# Editing a minibinder against the copper chaperone PCu(A)C

The target was the copper chaperone PCu(A)C from Alphaproteobacteria.

Target sequence: MMKPFKWHGLAAAAAAALALSGCGPAPAKKDRAIAVEQPWVRLPAVAGEPGAAYFRLTGGAEGTTLVSVSSPLVKRIELHESMTANGTASMKKLDDVDFAYDGTIAFKPGGRHAMLFGIAPAVKPGLSLPLTFAFDNAPPITVSAEVRSAAGETGGEHAGH

Starting binder: SDYDYDYDYDKYSDEEVREWLRENPEIAAFIRAMASGGAPADDALFAKIQNDEDERNLFAAGLGLARR

In silico complex, binder last:
Amino acid sequence: MMKPFKWHGLAAAAAAALALSGCGPAPAKKDRAIAVEQPWVRLPAVAGEPGAAYFRLTGGAEGTTLVSVSSPLVKRIELHESMTANGTASMKKLDDVDFAYDGTIAFKPGGRHAMLFGIAPAVKPGLSLPLTFAFDNAPPITVSAEVRSAAGETGGEHAGH
Amino acid sequence: SDYDYDYDYDKYSDEEVREWLRENPEIAAFIRAMASGGAPADDALFAKIQNDEDERNLFAAGLGLARR
């Protein structure tokens, strides 16, 4: 008999293309989904003065804080709370805002608002304004806010009142 | 850290703005979508612009140009 063949099938293709992209750890996924509801911006009546943003955050975990709001079309955004003290109106700048027990943060006219300094003049009613919400222990969220005039109109159709 | 109400749209000529938009087609597409109400959220794009005052001014100027 001839020489024993060592069988070329030994070159096992074991090309177990396993997880070679594992050069970095996969980012952890959070189960909680913070959502931004009804984001809108009120433009100032006088160009160059501050505007305001209003919104409702939901789905926040206790201990999570809203740290900042920003936009590439706004130079600076500050979080404020209005207080109706008889005799004197007062405003309090907020550094960060905790989610309430029910998982909400509410910014509405007459309460808290994001004050928008230096809104780009090309931003007009009916456009969308991007707002990015940053948190201390959750991923940031960018949403499109409805832009309204100082009177609160978008220039589109609305329900008559 | 005082607030600043001024945007300097005269800092860039229309030609400089157009050249920047040509170099940044994703931004140009986003500006176009803003005007039609269909702009997608893009956190990476905004993070880039947010960190550069010149790019913020160019972005705002690009929106103004698209509206003319």

All structures and binding effects described here were predicted by computation, and none was measured.

## The helices and their neighbouring loops

Design 1 changed the binder's K to R at position 48 and G to A at position 64. K48 had no lasting target contact, and G64 only grazed target A122. Predicted binding was greatly improved, making this the running best. Neither residue gained contacts, but the backbones of binder G37 and G38 formed hydrogen bonds to target S128, while binder Y5 left target F117. Alanine may have steadied helix 4, although the edits were never separated.

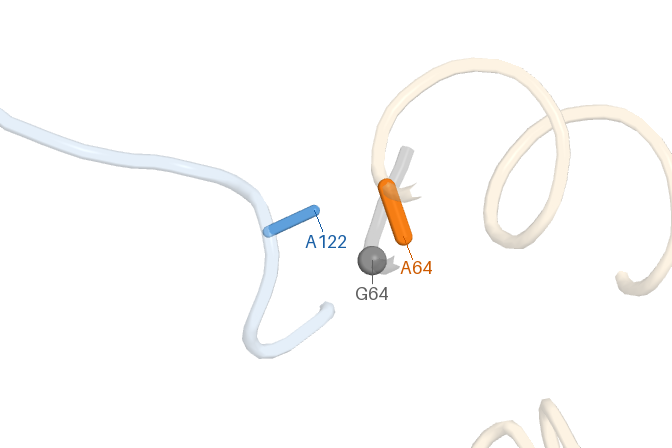
G to A at position 64 beside target A122, with the old side chain gray, the new one orange and target residues blue. Throughout, dashed lines are the polar contacts of just the one model drawn; the discussion ignores those that don't recur across predictions.

Design 2 combined M to R at position 34 with R to Q at position 67. Binder M34 had rested against target L73 and shared a backbone hydrogen bond with target S128, while R67 lay against target L127. The pair scored far below the running best and was discarded. No reliable bound structure emerged, possibly because a charge was ill suited to methionine's nonpolar site.

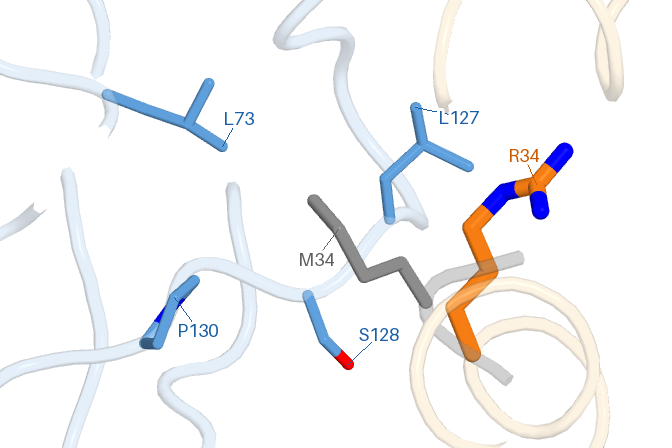
M to R at position 34, with target L73, L127, S128 and P130.

Design 3 made one edit in helix 3, D to T at position 43. The aspartate had hydrogen-bonded to target T142, including its backbone. The result was a predicted gain and a new running best. Threonine kept a hydrogen bond to target T142 and added contact with target P140. Its hydroxyl and methyl groups probably suited this partly polar, partly nonpolar patch.

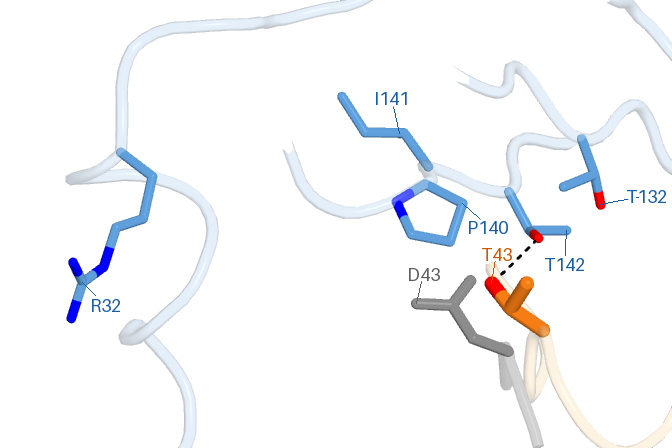
D to T at position 43, near target P140, I141 and T142.

Design 4 changed R to V at position 67, where the arginine now only brushed target L127. Predicted binding was reduced, so arginine stayed. Valine settled against target L127, and binder Y7 and M34 gained contacts, but binder G37 lost its hydrogen bond to target S128. That distant loss may have outweighed the closer packing in this background.

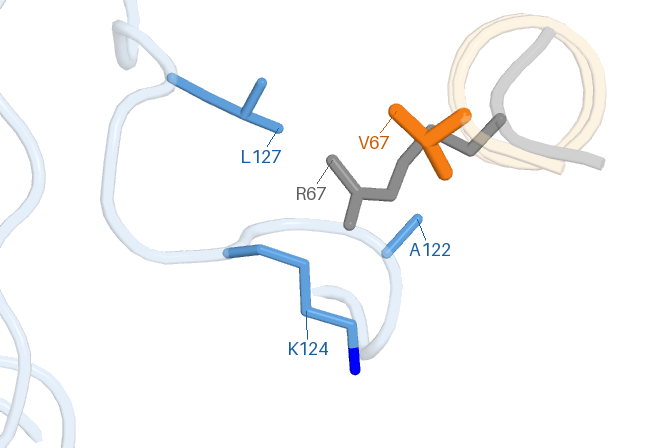
R to V at position 67, with target A122, K124 and L127.

## Along helices 3 and 4

Design 5 paired F to Y at position 46 with R to F at position 56. Binder F46 had covered target P72, P130 and T142, while R56 skimmed target P72 and K75. The combination was predicted to be severely damaging and was dropped. The complex could not be modelled with confidence, leaving no contacts to explain why.

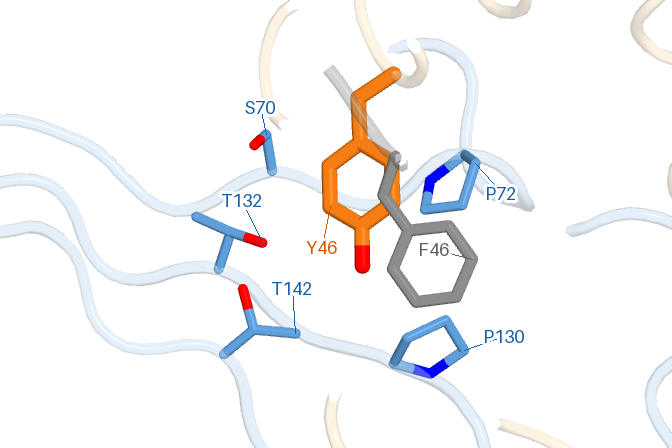
F to Y at position 46, near target P72, P130 and T142.

Design 6 introduced N to D at position 51 and A to L at position 61, two sites without persistent target contact. It underperformed the running best in silico and was set aside. The new residues also stayed clear of the target. Contacts shifted elsewhere, with binder Y7 and L63 gaining target L73, and binder Y7 and G37 losing hydrogen bonds to target G118 and S128, respectively. The effect was presumably indirect.

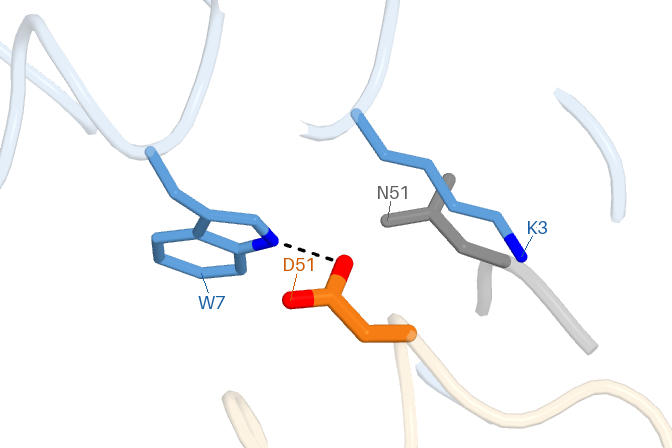
N to D at position 51, with target K3 and W7.

Design 7 joined G to A at position 62 with R to V at position 67. The glycine had no stable target partner, and the arginine lightly touched target L127. This brought a predicted loss, and neither edit was kept. Valine again met target L127, and despite other new contacts, the bond from binder G37 to target S128 again disappeared, suggesting a rearrangement like that in design 4.

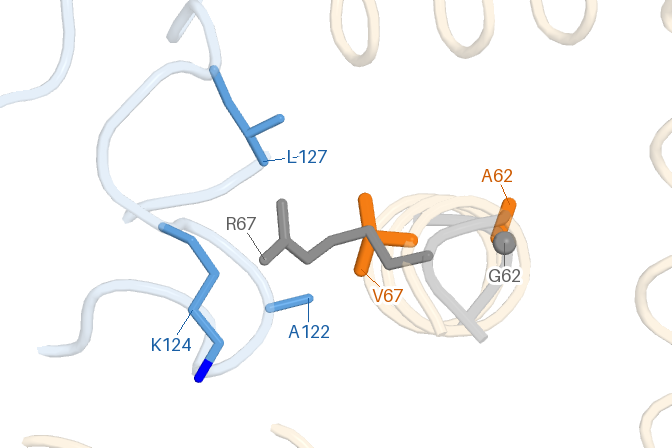
R to V at position 67 and G to A at position 62, with target A122, K124 and L127.

## The binder's aromatic side chains

Design 8 changed Y to F at position 9 and F to W at position 46. Binder Y9 had grazed target A120, P121 and A122, while F46 sat against target P72, P130 and T142. Predicted binding was sharply reduced, and the running best stood. Binder F9 met target P121, but W46 lost target P130. Tryptophan may have been too bulky, though its effect was not isolated.

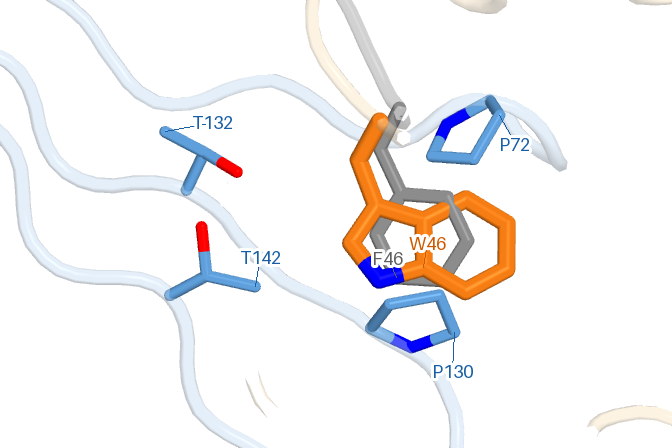
F to W at position 46, with target P72, P130, T132 and T142.

Design 9 made Y to D at position 7 and Y to E at position 9. Binder Y7 had hydrogen-bonded to the target backbone at L73 and G118 and leaned on target K75, A120 and P121. Binder Y9 made only glancing contacts nearby. Predicted binding was essentially unchanged, and the tyrosines were retained. Neither acidic residue held on to the target, suggesting that these loop contacts contributed less than their extent implied.

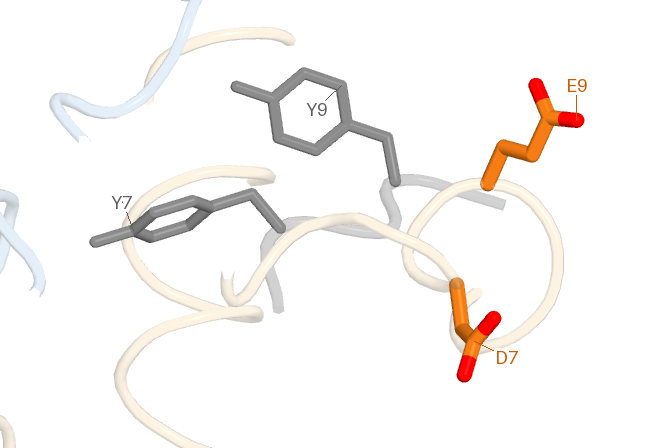
Y to D at position 7 and Y to E at position 9, with the old binder overlaid on the new pose and no target residue near enough to draw.

Design 10 combined F to A at position 30 with F to Y at position 46. Both rings had touched target P130, and F46 also reached target P72 and T142. It outperformed the running best in silico and replaced it. Binder A30 lost contact, while Y46 kept its predecessor's partners. Binder M34 reached target P130, and backbone hydrogen bonds from binder M34 and A39 to target S128 replaced the one from G37. Removing one ring perhaps made room for tyrosine, which would fit the contrast with design 5.

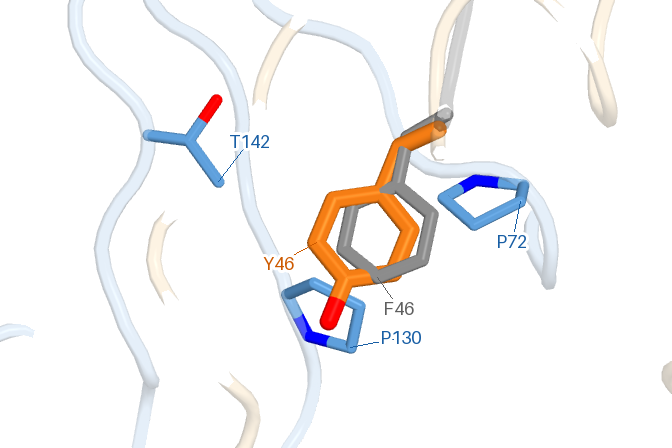
F to Y at position 46, with target P72, P130 and T142.

## Around target P72, L73 and S128

Design 11 changed Q to P at position 50 and R to K at position 56. Binder Q50 had hydrogen-bonded to target S70 and touched target P72, while R56 lay against the similarly charged target K75. A large predicted loss ruled the pair out. Both new residues touched target P72, and lysine bonded to the target backbone, but the S70 bond vanished. Binder M34 also lost target L73 and its backbone pairing with target S128. Proline may have distorted helix 3.

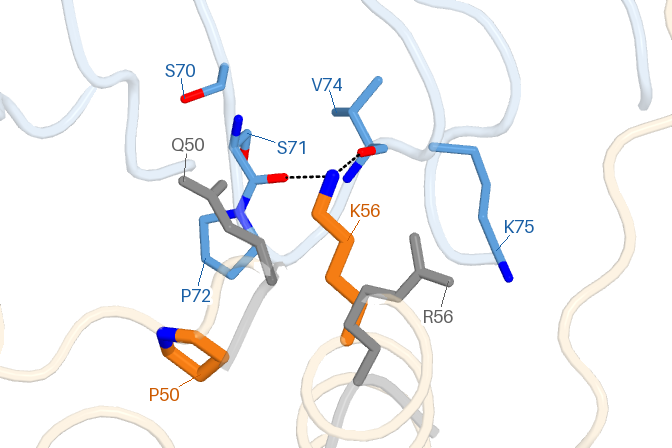
R to K at position 56 and Q to P at position 50, near target S70, P72 and K75.

Design 12 introduced M to K at position 34 and A to K at position 64. Binder M34 had bridged target L73 and P130 while bonding to target S128, and A64 brushed target A122. It scored far below the running best and was abandoned. As in design 2, no dependable complex was found. Charge at position 34 was again a plausible cause, although both designs carried a second edit.

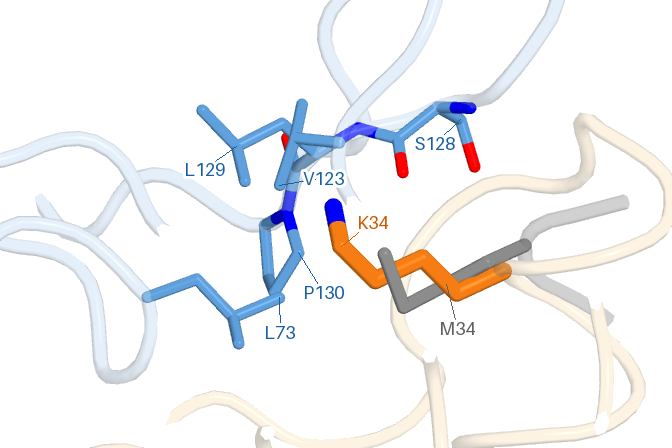
M to K at position 34, overlaid on the earlier design's pose near target L73, S128 and P130.

Design 13 paired M to T at position 34 with G to A at position 38. The methionine had the contacts just described, and the glycine skimmed target S128 and S144. The edits were predicted to be highly damaging and were not kept. Threonine preserved the backbone pairing with target S128 but reached neither L73 nor P130. Binder A38 bonded to target S144, while binder A39 lost target S128 and P130. Threonine was probably too short, though alanine could also have reshaped the loop.

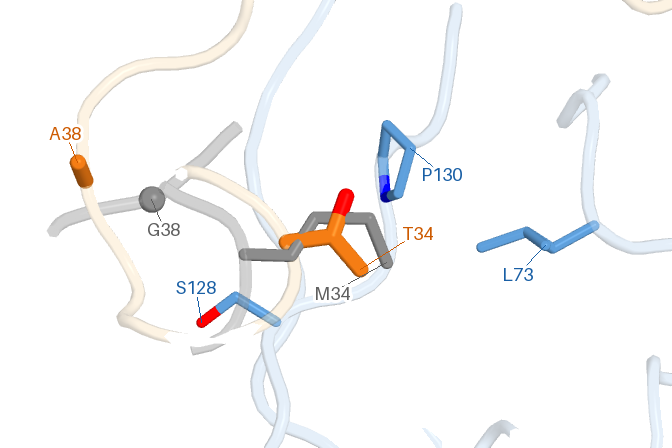
M to T at position 34 and G to A at position 38, with the old binder overlaid on the new pose beside target L73, S128 and P130.

Design 14 made Y to F at position 7 and F to V at position 59. Binder Y7 had bonded to the target backbone at L73 and V74, while F59 covered target P72 and L73. Predicted binding was greatly reduced, and both edits were dropped. Binder F7 lacked those hydrogen bonds, and V59 lost target P72. Since design 9 had tolerated losing Y7, shrinking position 59 seemed the likelier cause.

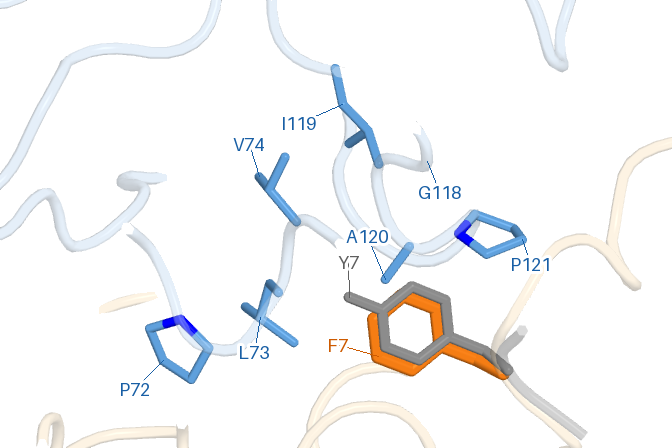
Y to F at position 7, near target L73, V74, A120 and P121.

## Beside target T142 and K75

Design 15 changed T to E at position 43 and E to A at position 53. Binder T43 had touched target P140 and hydrogen-bonded to target T142, whereas E53 had no regular partner. It scored below the running best, which stayed in place. Glutamate still reached both target residues, but binder A39 and Q50 lost hydrogen bonds to target S128 and S70, respectively. Together with design 3, this suggested that acids suited position 43 less well than threonine.

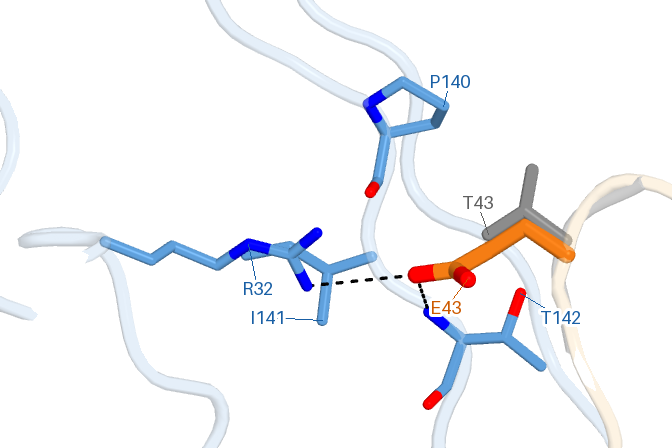
T to E at position 43, with the old binder overlaid on the new pose near target P140, I141 and T142.

Design 16 combined R to F at position 56 with R to V at position 67. The arginines had rested against target K75 and L127, respectively. The pair was predicted to be advantageous and was carried forward. Binder F56 spread across target P72, V74 and K75, V67 kept target L127, and binder Y5 and D6 gained contacts with target K75. Replacing a repulsive charge with a nonpolar ring plausibly helped. Both edits had appeared in earlier predicted losses, so their value apparently depended on the surrounding sequence.

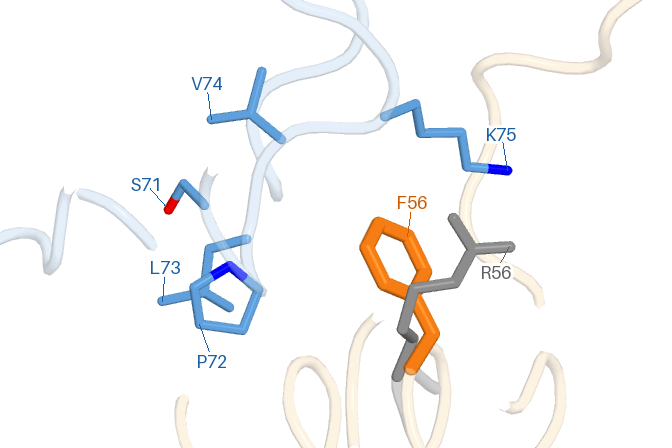
R to F at position 56, near target P72, V74 and K75.

## The interface as a whole

Design 16 was the best overall and scored far above the start. It carried the new residues A30, T43, Y46, R48, F56, A64 and V67.

Final binder: SDYDYDYDYDKYSDEEVREWLRENPEIAAAIRAMASGGAPADTALYARIQNDEDEFNLFAAGLALAVR

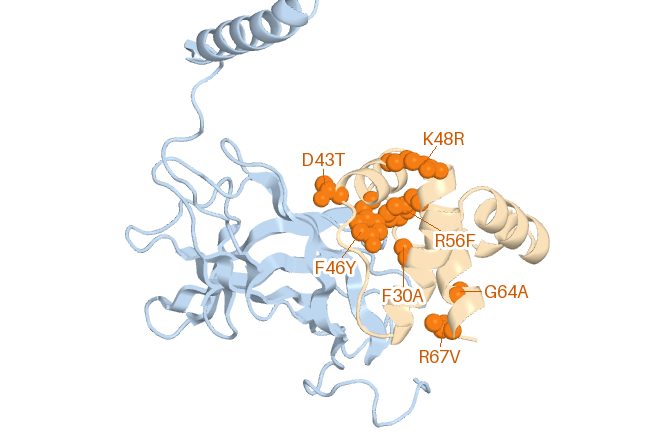
The final complex, with the target pale blue, the binder pale orange and side chains that differ from the start as orange spheres.

The predictions favored nonpolar cover over target P72, L73 and P130, supplied by a long, uncharged methionine at binder position 34 and aromatic rings at 46, 56 and 59. Tyrosine at 46 was favored when accompanied by alanine at 30. Around this core, threonine at 43 and glutamine at 50 hydrogen-bonded to target T142 and S70, and the binder backbone at 34, 38 and 39 held target S128. The tyrosines at 7 and 9 appeared replaceable.

The predictions disfavored designs with a charged or short residue at 34, an acid at 43, tryptophan at 46, proline at 50 or valine at 59. Most of these came in paired edits, so their individual effects remained inferences.